# A minibinder against a methionine-rich patch of a bacterial SCP2 domain

Methionine, with its long, flexible and largely nonpolar side chain, was the signature residue of this site on a bacterial SCP2 domain-containing protein. Several methionines lay across a mostly helical surface, facing an 88-residue helical minibinder. All structures described here were computed, and the effects on binding are estimates drawn from them that no experiment has tested.

Target sequence: MATIKEVMESLPGIFKPGKAKGWNRVILFDLGGEEPSKWTLTIQDGAASVEEGETTKPRLIITGNSEHIVQMFTGEVPPMKLVNSRKVKMKGPMMDSIAFSGLWDIPKKG

Starting binder: SEEKVEFLKNFVKEDVKENSRKGRKDAAKIMSEFFQQLKERFKEEVVKKAFRVALKQLKKSKAPEKYKKLHKLYIKGVKETLEEYGDN

A model of the two together, with the target as the first chain:
């Protein structure tokens, strides 16, 4: 089972840069659950980078338990199912939340 | 898919709530433009269904008294947007 640290550090490798042209955002993951942690994702000029730690004034805040974030990015549970059940929440401008959901090449189970 | 409809429906409801709270009066234009933005990312049928589900739920919801008139205007805007795209 992947750890939250492994998953967060993998995000630059599954990022779809063609889906983010002109989209420059700082996103905070404010995670709870079994392994509470905070992660700052920076998307700038078609590149993604991740650092552990909090930032001030993120454009978008993603909250949820670390185990659910692992399930989301490993493809174990469909991302929209987790969002619809409120296990993963997004706070910020609506079009940014919608755009964010399409930026990741998530593995398909099967 | 049902998950995509539920996902978008939640954003339609939030868009109505936010614009009503902010006092934005051009509801028909705002909702039509939101629909067009969503069509850039999702199939029209999915967006139409999300608007229809949101409309049903918005009609049952209460808005704060301060925004009650704008809430009704946005419900009308959602309905007019659906009519524009041939919804029955």
């Amino acid at each position: 089972m992947a750890t939250i640290k492994e998953v967060m550090e993998s995000l630059p490798g599954i990022f779809k840069p063609g889906k983010a042209k002109g989209w420059n955002r700082v996103i905070l993951f404010d995670l709870g659950g079994e392994e509470p942690s905070k992660w700052t994702l920076t998307i700038q000029d078609g590149a993604a980078s991740v650092e552990e730690g909090e930032t001030t004034k993120p454009r978008l805040i993603i909250t949820g338990n670390s185990e659910h974030i692992v399930q989301m990015f490993t493809g174990e549970v469909p991302p929209m199912k987790l969002v619809n059940s409120r296990k993963v929440k997004m706070k910020g401008p609506m079009m940014d939340s919608i755009a964010f959901s399409g930026l990741w090449d998530i593995p398909k189970k099967g | 898919s049902e998950e995509k409809v539920e996902f978008l429906k939640n954003f339609v409801k939030e868009d109505v709530k936010e614009n009503s709270r902010k006092g934005r009066k051009d509801a028909a234009k705002i909702m039509s433009e939101f629909f067009q933005q969503l069509k850039e990312r999702f199939k029209e049928e999915v967006v139409k269904k999300a608007f229809r589900v949101a409309l049903k739920q918005l009609k049952k919801s209460k808005a704060p008294e301060k925004y009650k008139k704008l809430h009704k205007l946005y419900i009308k805007g959602v309905k007019e947007t659906l009519e524009e795209y041939g919804d029955n």

The binder's first helix laid Phe7 and Phe11 across the patch, reaching from target Met80 and Asn84 at one end to Met94 at the other. Its second helix covered target Met95 and Ala99, and target Ile98 sat in the middle. Each step mutated the best design so far, called the baseline.

## The surface around target Ile98 and Met94

The first step, Q37D/R41E/F42Y, altered the end of the second helix and the following loop. Gln37 had touched target Met95, Arg41 had lain against Ile98 and Ala99, and Phe42 had bridged Met80 and Ile98. The variant was a far poorer predicted binder and could not be placed reliably on the target. Two carboxylates and a hydroxyl may have been too polar for this surface, though their effects could not be separated.

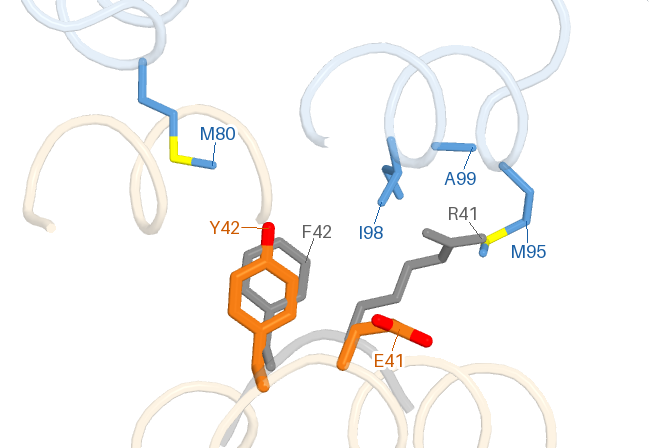
F42Y and R41E laid onto the earlier pose, with old side chains gray, new ones orange, and target Met80, Met95, Ile98 and Ala99 blue. Only one of the repeated predictions is pictured each time, with dashes for its possible hydrogen bonds; the text follows the consensus of the predictions, so the two can differ.

F11D replaced the first-helix ring that rested on target Met94, Ser97 and Ile98. It was predicted to be strongly deleterious, and no dependable binding mode remained. Aspartate probably left those residues uncovered while bringing a charge into a place with little water to stabilize it.

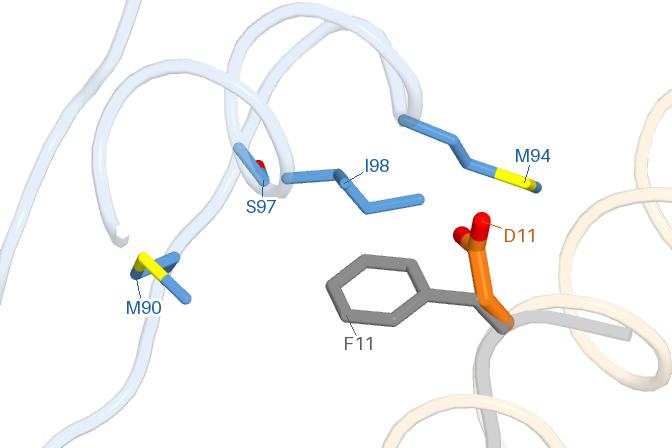
F11D superimposed on the earlier pose, beside target Met90, Met94, Ser97 and Ile98.

One turn along the helix, D15H changed an aspartate that touched target Met94. The modelled interface improved, and this became the baseline. His15 kept that contact, while binder Phe34 gained one with the same methionine and binder Glu18 drew away from it. A mostly uncharged imidazole is plausibly a better neighbor for a thioether than a carboxylate is.

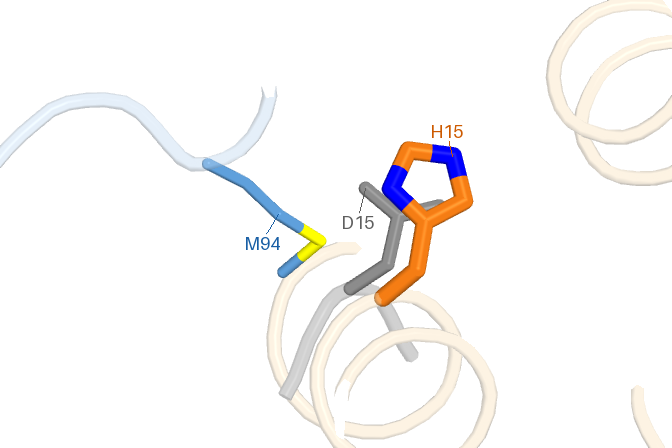
D15H next to target Met94.

F42V put a small, branched side chain in place of the loop ring spanning target Met80 and Ile98. The result was a poorer predicted binder. Val42 only grazed Ile98, and although binder Leu8 and Glu18 picked up contacts, Phe34 lost target Met94 and Met95, and Leu38 lost target Ile98. The ring's reach apparently helped seat the second helix.

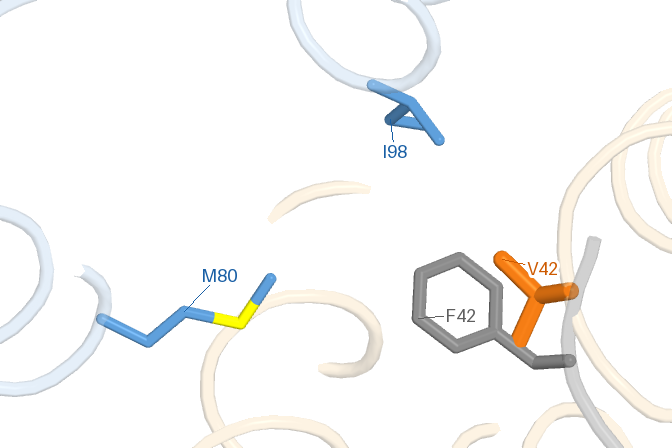
F42V with target Met80 and Ile98.

F34I exchanged the second-helix ring lying over target Met94 and Met95. The modelled interface deteriorated sharply. Ile34 made no lasting contact with the target, and binder Phe11 slipped off target Ser97. Hydrophobicity alone seemed insufficient here, perhaps because isoleucine could not reach the methionines.

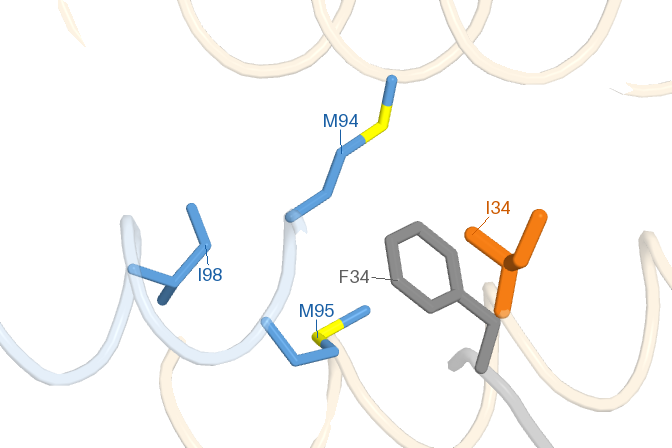
F34I facing target Met94, Met95 and Ile98.

## The rim at target Lys81 and Asn84

E3W came near the binder's N terminus, where Glu3 leaned on target Lys81 and formed hydrogen bonds with Asn84, including one through the backbone. The mutation was predicted to be highly deleterious, leaving the binder's position uncertain. The bulky indole may have fitted this rim badly, but there were no trustworthy contacts to confirm that.

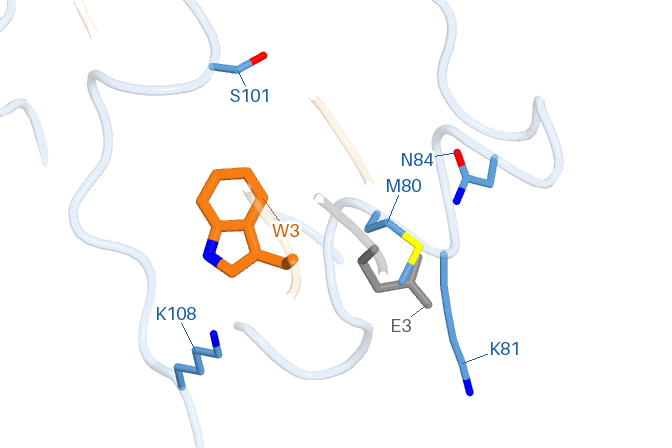
E3W among target Met80, Lys81, Asn84, Ser101 and Lys108.

E3D/E18Q shortened that same glutamate and removed the charge from Glu18, which only brushed target Met94. The pair gave a better predicted binder and was carried forward. Asp3 retained the contact with target Lys81 and the backbone hydrogen bond to Asn84, while binder Arg41 gained a hydrogen bond to the backbone of target Lys19. Glu3's additional bond to Asn84 thus looked dispensable, but the contacts did not reveal which mutation helped.

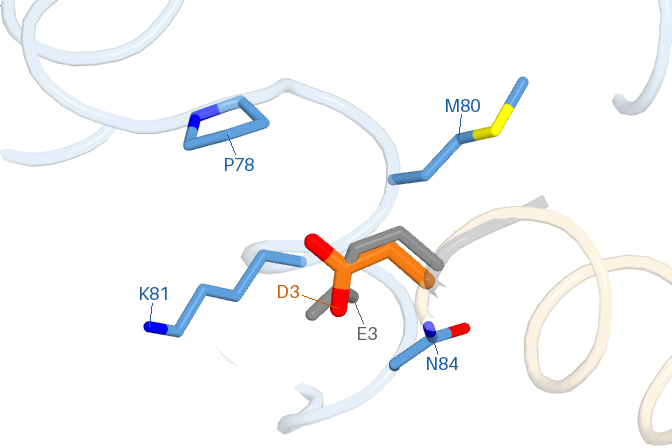
E3D beside target Pro78, Met80, Lys81 and Asn84.

D3Y/R41L/Y85N changed Asp3 at target Lys81 and Asn84, Arg41 at target Ala99 and Lys19, and Tyr85, a fourth-helix residue with no regular target contact. The modelled interface improved, and all three entered the baseline. Tyr3 spread across target Pro78, Met80 and Lys81 with the backbone hydrogen bond intact. Leu41 kept Ala99 but gave up Lys19, and Asn85 stayed out of the interface. More nonpolar packing at either edge could have explained the gain.

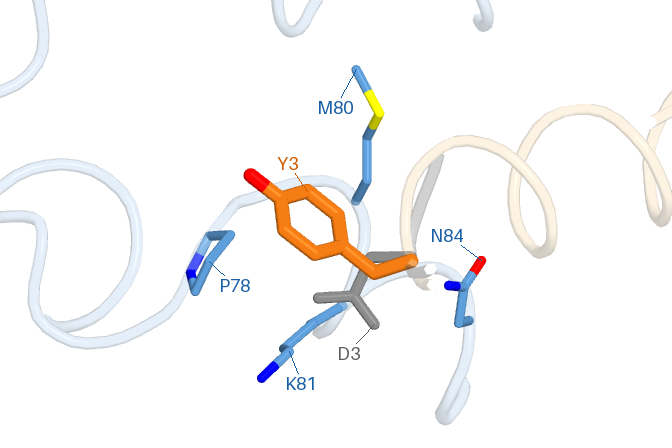
D3Y with target Pro78, Met80, Lys81 and Asn84.

Y3D/V47I returned aspartate to the position covering target Pro78, Met80 and Lys81, and enlarged a third-helix valine outside the interface. The combination was predicted to be neutral, so the baseline stood. Asp3 held only the backbone hydrogen bond to target Asn84, and Ile47 did not engage the target. Unless Ile47 compensated, the tyrosine's extra packing was worth little, which cautions against crediting it with the previous gain.

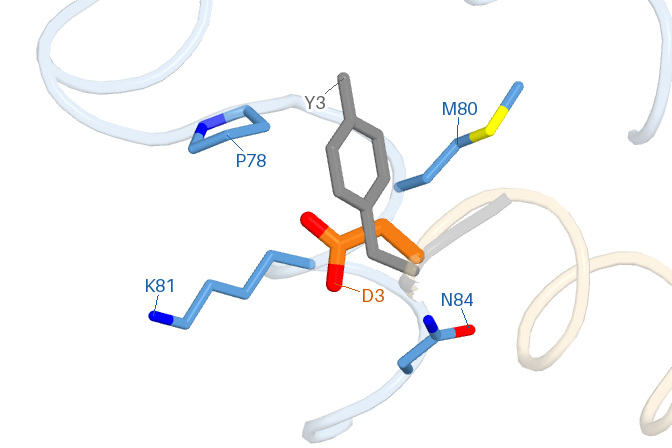
Y3D near target Pro78, Met80, Lys81 and Asn84.

## The paired helices over target Met94, Met95 and Ile98

K4T/L8V/L38D involved both contacting helices. Lys4 had rested on target Met80, Leu8 had skimmed Ile98, and Leu38 had sat against Met95 and Ile98. This was a much poorer predicted binder, with no convincing docked arrangement. A carboxylate between two hydrophobic target residues was the likeliest cause, although L38D was not tested alone.

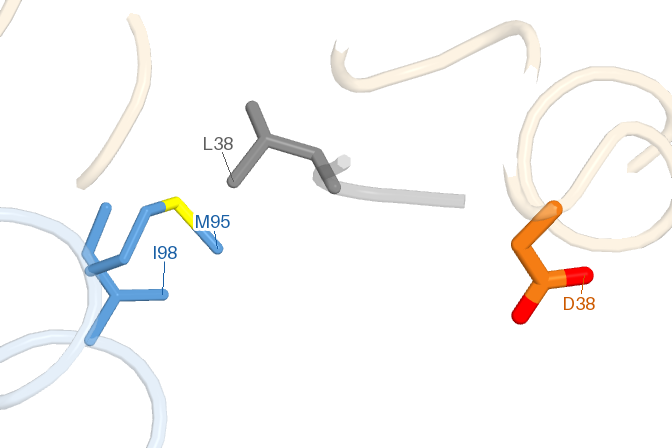
L38D placed on the earlier pose, with target Met95 and Ile98.

F11H/H15L/E40K changed the ring on target Met94, Ser97 and Ile98, the histidine beside Met94, and a second-helix glutamate without a target partner. The modelled interface was about as good as before, and the mutations were not kept. His11 held Met94 and Ile98 but not Ser97, Leu15 still met Met94, and Lys40 remained unengaged. The earlier benefit at position 15 may therefore have come from losing aspartate more than from anything peculiar to histidine.

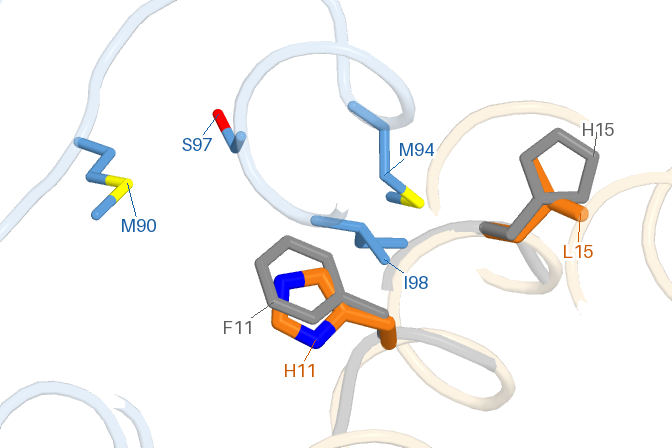
F11H and H15L opposite target Met90, Met94, Ser97 and Ile98.

K4Y/L8Y/F34M introduced tyrosines at Lys4, on target Met80, and Leu8, at the fringe of Ile98. It also replaced Phe34, which by now touched target Met94, Met95 and Ile98. The set was predicted to be severely deleterious, and the complex became ill defined. Crowding by the tyrosines, loss of the ring at position 34, or both could have been responsible.

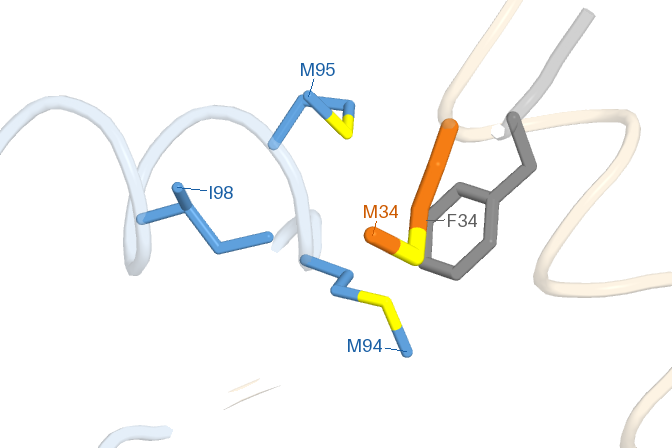
F34M alongside target Met94, Met95 and Ile98.

F11H was then made alone, again at the ring contacting target Met94, Ser97 and Ile98. It was predicted to be neutral, and Phe11 stayed in the baseline. Histidine once more preserved the packing on Met94 and Ile98 without Ser97. Set beside F11D, this suggested that a flat, mostly uncharged ring sufficed and that the serine contact mattered little.

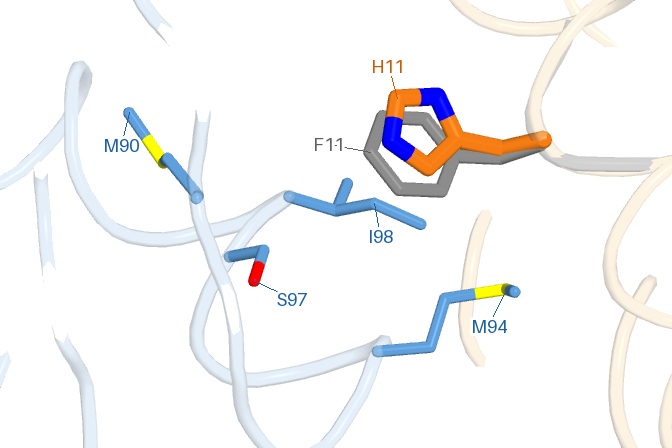
F11H with target Met90, Met94, Ser97 and Ile98.

F11L/E14G/L38R altered that ring together with Glu14, which touched target Met94, and Leu38, on target Met95 and Ile98. The modelled interface deteriorated greatly, to the point that no pose could be trusted. Arginine may have forced a charge into the hydrophobic center, while glycine could have loosened the first helix and leucine removed an aromatic face.

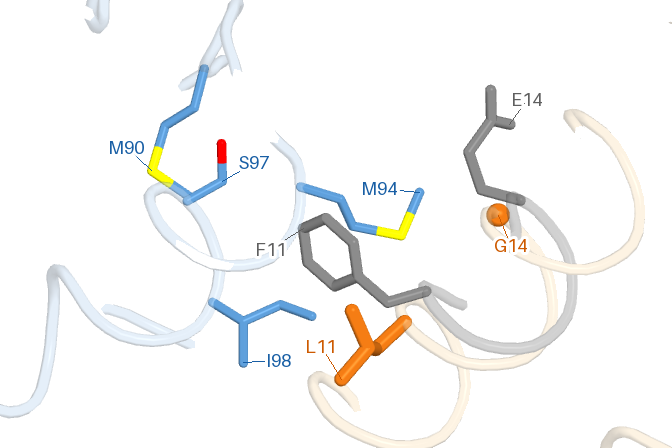
F11L and E14G overlaid on the earlier pose, near target Met90, Met94, Ser97 and Ile98.

## From target Met80 across to Met95

Y3Q/F7I/N10Y ran along the first helix. Tyr3 had covered target Pro78, Met80 and Lys81, and Phe7 had nestled against Met80, Val83 and Ile98. Both made backbone hydrogen bonds to target Asn84, which binder Asn10 scarcely reached. The variant was a far poorer predicted binder, and its pose shifted. Gln3 lost its hold, Ile7 met target Met80 and Ser101, and Tyr10 lay on target Met80 and Val83. Binder Lys4, Glu6 and Glu14 lost their packing, with Lys4 ending up near the like charge of target Lys19. Tyr10 may have moved into the space vacated by Phe7, pulling the helix out of register.

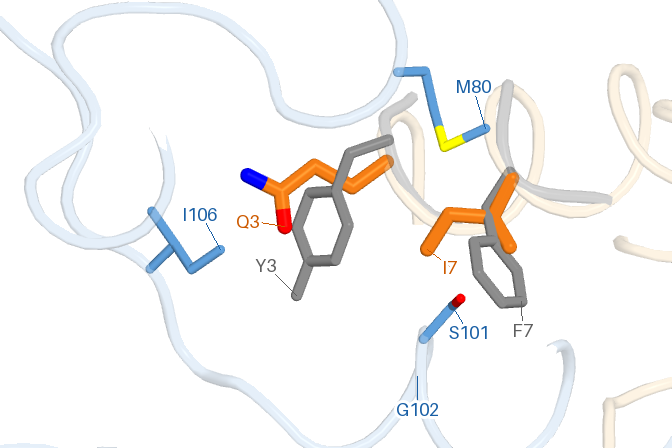
F7I and Y3Q, with the old binder laid onto the new pose, beside target Met80, Ser101, Gly102 and Ile106.

L38F enlarged the leucine lying against target Met95 and Ile98. It was predicted to be strongly deleterious. Phe38 touched both residues, but neighboring binder Phe34 lost target Ile98. That modest change hardly explained so large an effect, though the ring may have crowded an already snug spot.

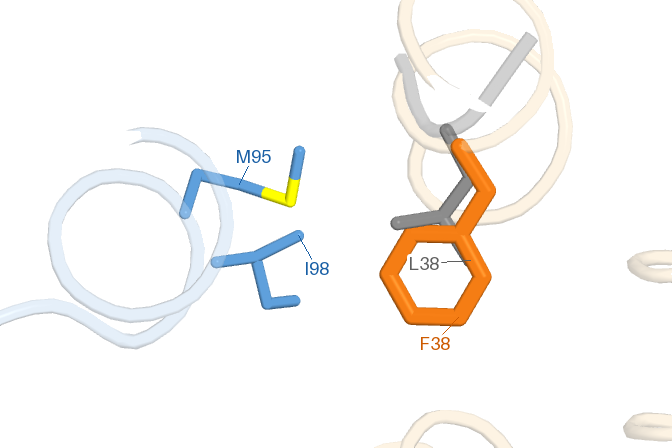
L38F against target Met95 and Ile98.

F42W put a larger aromatic group at the loop position bridging target Met80 and Ile98. The modelled interface deteriorated markedly. Trp42 had the same partners, so the contacts offered no explanation. Since valine had also fared worse, the space was probably matched closely to phenylalanine.

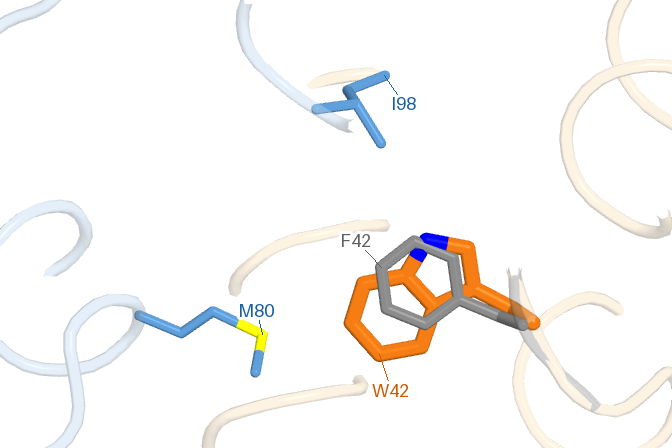
F42W beside target Met80 and Ile98.

K4V/E14M/L38Y replaced Lys4 on target Met80, Glu14 on target Met94, and Leu38 on target Met95 and Ile98. It produced a much poorer predicted binder whose placement was unresolved. Given L38F, another ring at position 38 was a reasonable suspect, although the other mutations may have contributed.

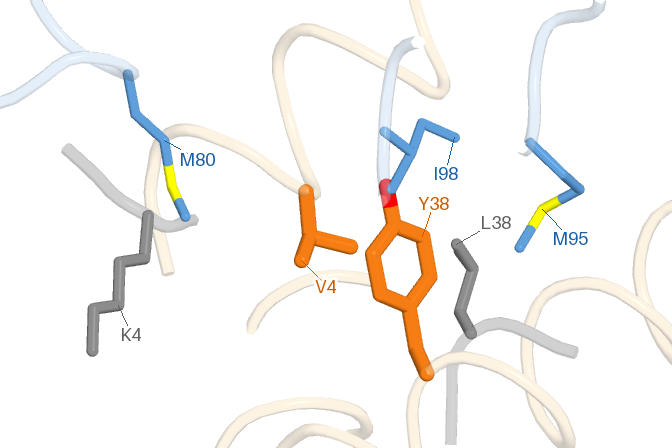
L38Y and K4V mapped onto the earlier pose, with target Met80, Met95 and Ile98.

Y3D/F42L/K59E changed the tyrosine on the target's Pro78 to Asn84 rim, the loop ring on target Met80 and Ile98, and a third-helix lysine outside the interface. The combination was predicted to be highly deleterious and yielded no credible complex. Because Y3D had been tolerated earlier, suspicion fell on F42L, though an indirect effect of K59E could not be excluded.

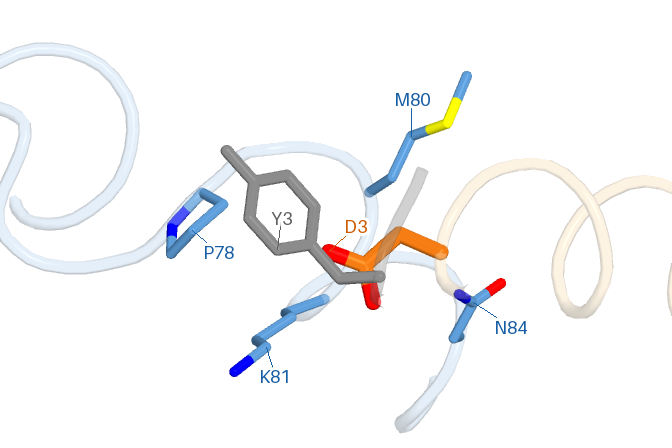
Y3D facing target Pro78, Met80, Lys81 and Asn84.

## The whole interface

The best design was the baseline established by D3Y/R41L/Y85N. It differed from the start by E3Y/D15H/E18Q/R41L/Y85N and was a far better predicted binder.

Final binder: SEYKVEFLKNFVKEHVKQNSRKGRKDAAKIMSEFFQQLKELFKEEVVKKAFRVALKQLKKSKAPEKYKKLHKLYIKGVKETLEENGDN

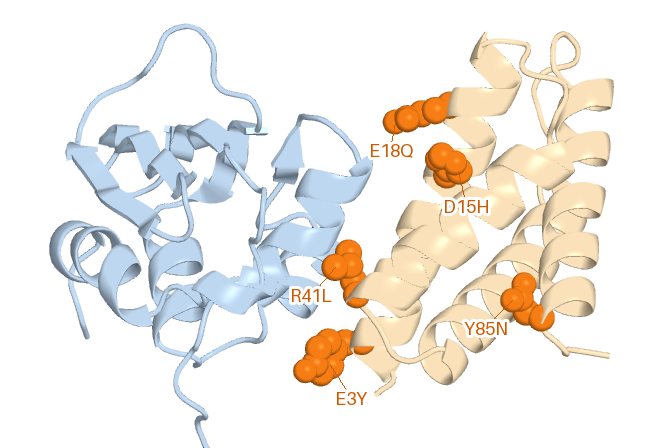
The final complex, with the target pale blue, the binder pale orange, and side chains that differ from the start shown as orange spheres.

The predictions favored a closely fitted hydrophobic face around target Ile98 and the flanking methionines, carried by binder positions 7, 11, 34, 38 and 42. Single mutations supported phenylalanine at 34 and 42, leucine at 38, and either phenylalanine or histidine at 11. The case for Phe7 rested on its central contacts and one combined step.

The edges allowed more choice. Beside target Met94, position 15 favored histidine over aspartate, and leucine was tolerated in combination. Position 3 accepted tyrosine or aspartate, both preserving the backbone hydrogen bond to target Asn84, and leucine at 41 was compatible with target Ala99. The models argued against aspartate at 11, probably any charge at 38, smaller branched residues at 34 or 42, a ring at 38, and tryptophan at 3 or 42. At the center of this site, they favored uncharged side chains long enough to reach the methionines without crowding them.